# Reading a nanobody interface on Arabidopsis LPXK

The starting design is a 124-residue nanobody modelled against LPXK, the probable mitochondrial tetraacyldisaccharide 4'-kinase of Arabidopsis thaliana.

Target: IASSLYGVALQIRRSLYRYSLLQKHRLPVPVISVGNLSWGGNGKTPMVEYISQFLVDSGLTPLILTRGYAGGDEVKMLERHLRGGPVKIGVGANRAATAALFLDKYGCVDSSSLRSFFDLHERAQVWTISEKIGCIILDDGMQHWSLSRDLEIVMLNGLNPWGNGHLMPHGPLREPLLALERADVAVVHHVDLITKQSLRDIENMIQGFKKSIPIFYSKMVPKYLFDVKNARSHVALEALRCASVLCVSAIGSADAFVKSIEMTGAHYVDRLDFSDHHLFEAEDVETMSRRAKGLEHKSNCKPIIVVTEKDYDRDPEILKCLDSYTVLVLCSELQITPILETDVDSFNYTLMKALAAKFYVSS

Starting design: QVQLVESGGGVVQPGRSLRLSCAASGFTFSSMAMAWYRQAPGKQRELVAFISSGSDHINYADSVKGRFTISRDNSKNTMYLQMNSLKPEDTAVYYCARVKLWEVSGSNRVFDYWGQGTQVTVSS

A model of the two together, with the target as the first chain:
Amino acid sequence: IASSLYGVALQIRRSLYRYSLLQKHRLPVPVISVGNLSWGGNGKTPMVEYISQFLVDSGLTPLILTRGYAGGDEVKMLERHLRGGPVKIGVGANRAATAALFLDKYGCVDSSSLRSFFDLHERAQVWTISEKIGCIILDDGMQHWSLSRDLEIVMLNGLNPWGNGHLMPHGPLREPLLALERADVAVVHHVDLITKQSLRDIENMIQGFKKSIPIFYSKMVPKYLFDVKNARSHVALEALRCASVLCVSAIGSADAFVKSIEMTGAHYVDRLDFSDHHLFEAEDVETMSRRAKGLEHKSNCKPIIVVTEKDYDRDPEILKCLDSYTVLVLCSELQITPILETDVDSFNYTLMKALAAKFYVSS
Amino acid sequence: QVQLVESGGGVVQPGRSLRLSCAASGFTFSSMAMAWYRQAPGKQRELVAFISSGSDHINYADSVKGRFTISRDNSKNTMYLQMNSLKPEDTAVYYCARVKLWEVSGSNRVFDYWGQGTQVTVSS
Repeated sequence: IASSLYGVALQIRRSLYRYSLLQKHRLPVPVISVGNLSWGGNGKTPMVEYISQFLVDSGLTPLILTRGYAGGDEVKMLERHLRGGPVKIGVGANRAATAALFLDKYGCVDSSSLRSFFDLHERAQVWTISEKIGCIILDDGMQHWSLSRDLEIVMLNGLNPWGNGHLMPHGPLREPLLALERADVAVVHHVDLITKQSLRDIENMIQGFKKSIPIFYSKMVPKYLFDVKNARSHVALEALRCASVLCVSAIGSADAFVKSIEMTGAHYVDRLDFSDHHLFEAEDVETMSRRAKGLEHKSNCKPIIVVTEKDYDRDPEILKCLDSYTVLVLCSELQITPILETDVDSFNYTLMKALAAKFYVSS
Repeated sequence: QVQLVESGGGVVQPGRSLRLSCAASGFTFSSMAMAWYRQAPGKQRELVAFISSGSDHINYADSVKGRFTISRDNSKNTMYLQMNSLKPEDTAVYYCARVKLWEVSGSNRVFDYWGQGTQVTVSS
């Protein structure tokens, strides 16, 4: 009954916007929305980061707008990765009000400069970066209908794209699958962890709702580790080769994390899974120590404890209490999957072309 | 209908402690960042402490770092300020405030509702 009432409320809201009884705010810079249809493990935050870094590298300063859900671990991780660069991050439920504050404080790139940017970028020239805001990224923006967007990117978890097919609270869907009609681009995440048949089934489902939609593929690629006691010193992935590893996580995609560690060439991999967003406590640290000691006896070597970036960012200090063991944080990056080298270029090109077209509406 | 009600103020000797509470109603407390402000007689309001909705971002004024601790219990819709090692300079009316929007790696905070305040007096 609760899911049915939720579904009716979504239909009412959809109808209000469809018939112009509620109005969308327009912003003076391009707006990209990165969102999902379901909760958990779909690559949304890594994609926000990817787009942000691409824009910075291209000479535009992005503003990321997020609501800041309870926990906030994804915002902390994003901040840590983007620190030292020009990216601005604003938190607030009213994304339009948040945008207005930041545009007032930092300024926005004017229309003629944006046209020049798109012209020069097509000719493979690199802009000197402006401190003014040149693009806005809506983190988890698909359900935020009150802002007009120029590009709607929908992230899908390849391991579990639809959940049980039910809306919240009975299932993980935030909207009916028909909402795919609003997407300009779909990205299937974790494609390295699913079969080709599963991927084709996902593609067919997406195309059933929007036949001509561009579909791209992504995965998380491990790059390095760092010790919780020395976050500035990077450790090569090869440190896990032939090691005994205890994977500890409290994330929605624990299976993907463990598989990533197995692919490093570790000799033995054990796991200790907590519920998503669990905040580690002293008792949990004791449990980790006991599990590691058990693994040590089985393998006759001292195991390495590996955690995710999200788990580290939730409370960096608690993990330092594991004095008897090396605790490493696995750092991964989003990659558009390279079936051929043109797939990465095609995504970035599609991004820029869609922004240019929607910014200049008159043909 | 947003209401923020402060309590726990009083008169204390220097070096002692007080715990302020802010009971919130009329909105989804767990989705909003919150803050404590104070205003001493004849002075402007000063941001004392800030806490995000999930307690993942916390900031303090330099004058209270190490002495004050902000916390929240989202199940009780209540925010707290533990004030240790109180000084006469801490004498002020303390206000609970709701954060409308904020900047992650910056100082921008915009508030939309305040409580009526609770008096804290630190004197011998």

Numbering runs sequentially along each chain, not by an antibody scheme. In CDR3, W102 and V104 form backbone hydrogen bonds with a target strand at V91 and I89, while L101, E103, N108 and V110 lie against the target helix around T98 to Y106. CDR2 rests H57 on another target helix, at V75, K76 and E79. Both chains have a leucine numbered 101.

All structures and binding changes here are computed, with none measured at the bench.

## 1. G54→H

What happens when a CDR2 glycine gains a side chain?

Prediction: G54→H ranks far lower than the start, which remains the current lead. The glycine only brushes target G71, and with histidine the nanobody cannot be placed reliably. The loop may need glycine's small size or backbone freedom.

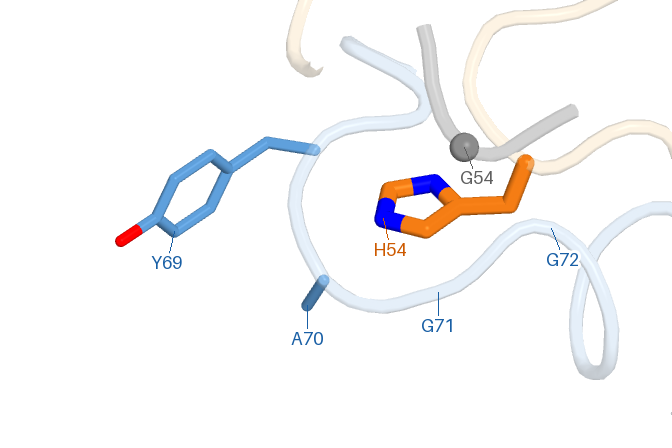
G54→H near target Y69 to G72, with the old side chain gray, the new one orange and target residues blue. These views use one predicted model apiece and draw its polar contacts as dashes; the description keeps to bonds found in a majority of the models.

## 2. S105→D

How does a negative charge fare at this CDR3 position?

Prediction: Computed binding goes down with S105→D, and the edit is dropped. Serine hydrogen-bonds to target E79, whereas aspartate merely grazes target Y106. Binder H57 also loses its bond to E79, and binder V104 its contact with target V75. Repulsion between aspartate and E79 is a plausible cause.

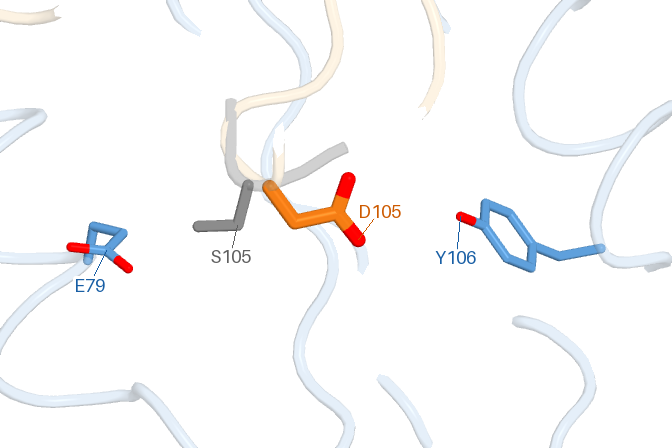
S105→D with target E79 and Y106.

## 3. H57→Y

What does tyrosine do in place of the CDR2 histidine?

Prediction: H57→Y ranks about level with the start and is not kept. Either ring lies against target V75 and K76, but the hydrogen bonds from binder positions 57 and 105 to target E79 disappear. A new bond from binder D56 to the target G72 backbone may partly compensate.

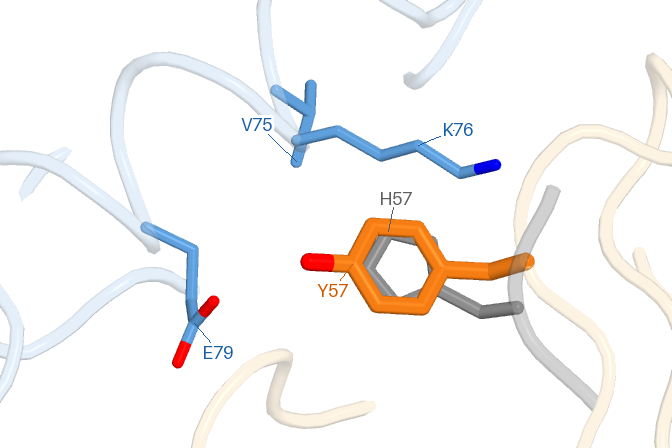
H57→Y with target V75, K76 and E79.

## 4. H57→F

And phenylalanine at the same position?

Prediction: H57→F gives a better predicted binder and becomes the current lead. The ring keeps target V75 and K76 and now packs against E79 instead of hydrogen-bonding to it. Binder D56 bonds to the target G72 backbone, as it does with tyrosine, so the advantage more likely comes from a wholly nonpolar ring meeting the hydrocarbon parts of these side chains.

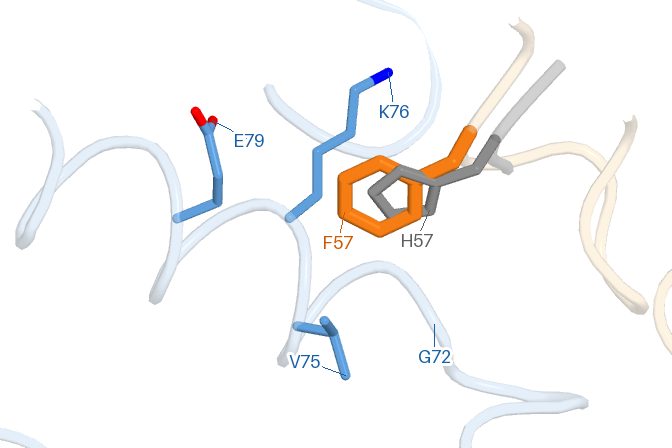
H57→F with target G72, V75, K76 and E79.

## 5. N108→L

What follows when a CDR3 amide becomes a similarly sized hydrocarbon?

Prediction: With N108→L, the design is expected to be a much weaker binder, so the current lead stands. Asparagine rests on target L101, while the leucine variant has no dependable pose. That contact does not explain so large a drop.

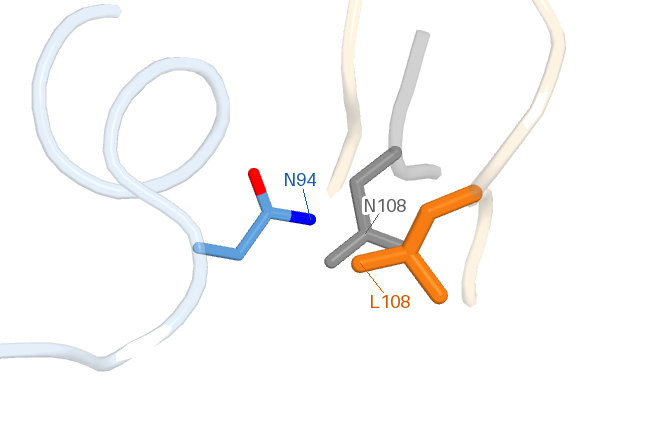
N108→L near target N94, with the old binder laid onto the new pose.

## 6. N108→F

How does an aromatic ring compare with that asparagine?

Prediction: N108→F ranks far higher and joins F57 in the current lead. Where asparagine meets only target L101, phenylalanine also reaches F102, K105 and Y106. Covering this largely hydrophobic helix face apparently outweighs the losses, which include the salt bridge from binder E103 to target K105 and the contact of binder V110 with target L101.

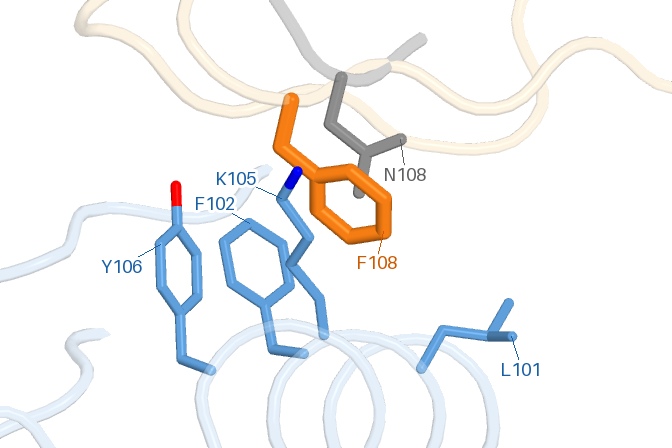
N108→F with target L101, F102, K105 and Y106.

## 7. W102→Y

What is the effect of a smaller aromatic beside the target strand?

Prediction: W102→Y is predicted to be very harmful and is discarded. Tryptophan lies against target V91 and pairs with its backbone; with tyrosine, the binding mode becomes uncertain. Tyrosine has the same backbone groups, so the larger indole may be what holds the pairing in place.

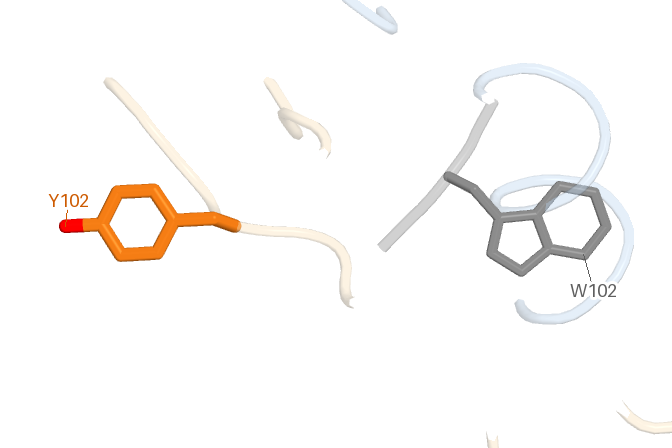
W102→Y, with the old binder laid onto the new pose and no target residue close enough to draw.

## 8. L101→T

How does a small polar residue fare at binder position 101?

Prediction: L101→T is predicted to be harmless, but does not displace the current lead. Threonine keeps leucine's contacts with target T98, L101 and F102 and adds a hydrogen bond to T98, while binder V110 regains target L101. The cost of removing water from the hydroxyl may cancel these gains.

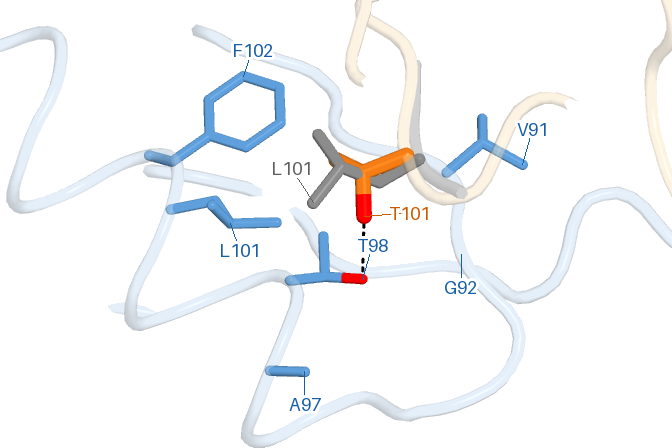
Binder L101→T with target residues including T98, L101 and F102.

## 9. L101→R

What about a long, charged side chain there?

Prediction: Computed binding falls steeply with L101→R, which is set aside. Leucine nestles against target T98, L101 and F102, but no trustworthy arrangement emerges with arginine. This mostly nonpolar site probably cannot accommodate its length or charge.

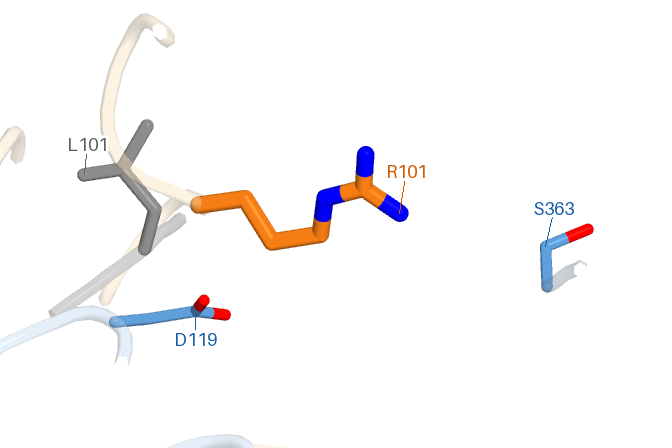
Binder L101→R near target D119 and S363, with the old binder laid onto the new pose.

## 10. W102→M

What happens when a flexible hydrophobic chain replaces the tryptophan?

Prediction: W102→M makes a far poorer predicted binder, so tryptophan stays. The nanobody sits differently, and methionine finds no consistent partner, losing both the packing and the backbone bond at target V91. Together with round 7, this suggests that tryptophan's size and shape matter beyond hydrophobicity.

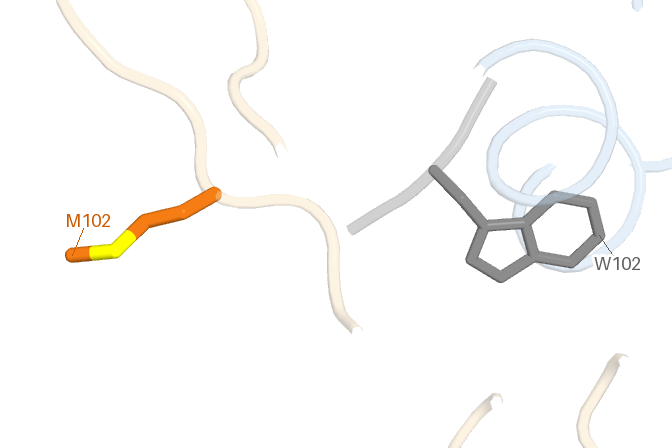
W102→M, with the old binder laid onto the new pose and no target residue within drawing range.

## 11. L101→V

How does valine compare with leucine at binder position 101?

Prediction: Computed binding goes up with L101→V, and the current lead takes on the edit. Valine meets the same target T98, L101 and F102, and binder V110 again reaches target L101. Threonine also restores that contact, so valine's edge may be a similar compact shape with no hydroxyl to bury.

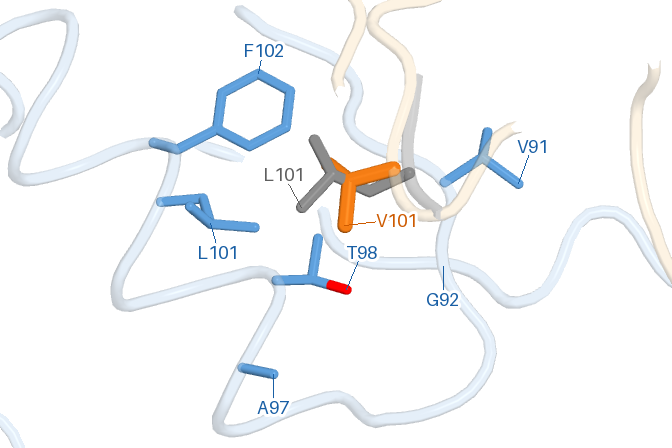
Binder L101→V with target residues including T98, L101 and F102.

## 12. K100→L

What does removing the neighbouring positive charge in CDR3 do?

Prediction: K100→L ranks about the same, and lysine is retained. Lysine leans on target L101, while leucine only skims V91, G92 and L101. Neither the charge nor this contact appears decisive.

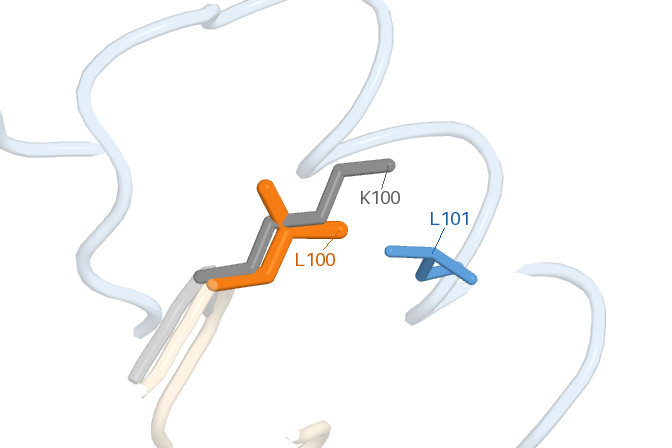
K100→L with target L101.

## 13. D56→W

What comes of a bulky ring in place of this CDR2 aspartate?

Prediction: D56→W leaves computed binding essentially unchanged and is not adopted. Aspartate contacts target G72 and K76; tryptophan adds G71, D73 and R314, plus a hydrogen bond to the A70 backbone. Binder S53 and S105 also bond to target G68 and E79, respectively. The contacts do not reveal why this wider footprint brings no gain.

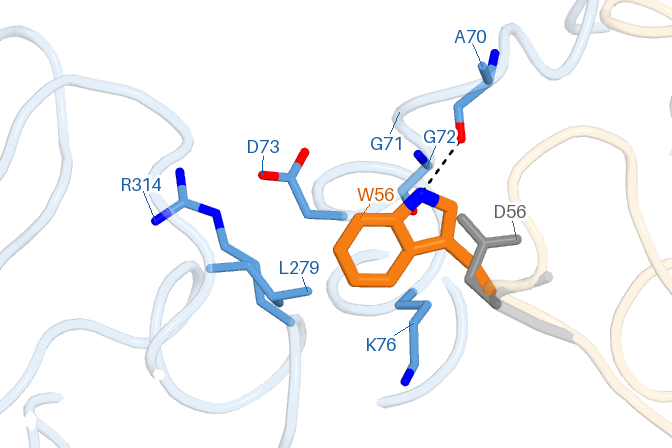
D56→W with target residues including A70 to D73, K76 and R314.

## 14. S107→D

How does aspartate fare at CDR3 position 107?

Prediction: S107→D ranks alongside the current lead, which stays as it is. Serine lightly touches target K105 and Y106, and aspartate has no lasting contact. Elsewhere, binder S31 and S105 gain hydrogen bonds to target Y69 and E79, respectively, while binder D56 leaves target G72. Position 107 seems peripheral.

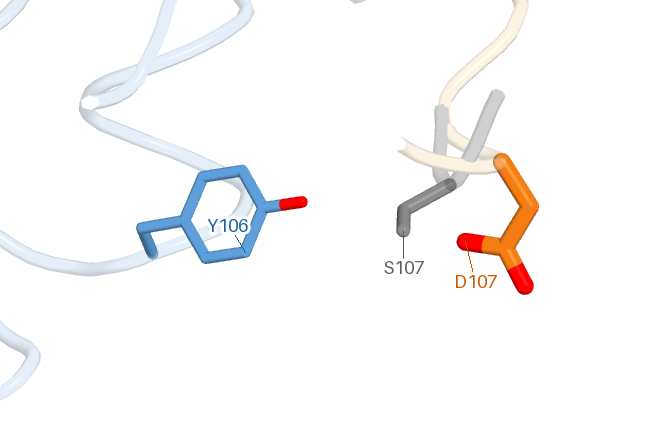
S107→D with target Y106.

## What the target wants

The best design overall carries H57→F, L101→V and N108→F. It ranks far higher than the start, and its interface is predicted with confidence.

Final design: QVQLVESGGGVVQPGRSLRLSCAASGFTFSSMAMAWYRQAPGKQRELVAFISSGSDFINYADSVKGRFTISRDNSKNTMYLQMNSLKPEDTAVYYCARVKVWEVSGSFRVFDYWGQGTQVTVSS

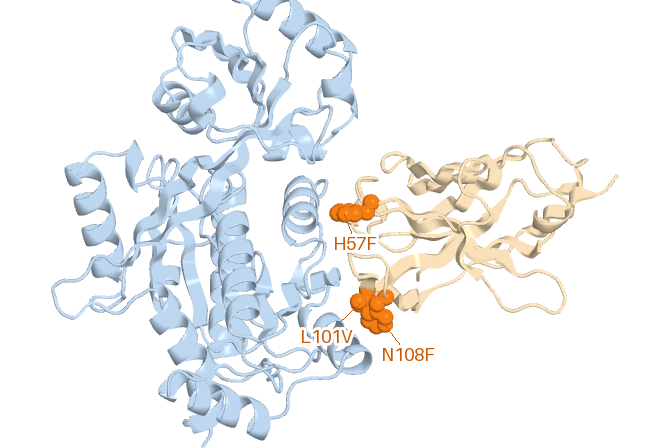
The final complex, with the target pale blue, the binder pale orange and side chains that differ from the start as orange spheres.

The predictions favor a CDR3 that pairs with the target strand through W102 and V104, with tryptophan preferred over both substitutes tried at 102. Against the target's T98 to Y106 helix, they favor compact, nonpolar valine at binder position 101 and phenylalanine at 108, alongside E103, which hydrogen-bonds to target Y106. In CDR2, they prefer a nonpolar ring at 57, over target V75 and K76.

They argue against histidine at binder position 54, arginine at 101, tyrosine or methionine at 102, aspartate at 105 and leucine at 108. Positions 56, 100 and 107 tolerate the edits tried, and extra contacts alone do not ensure a better predicted binder.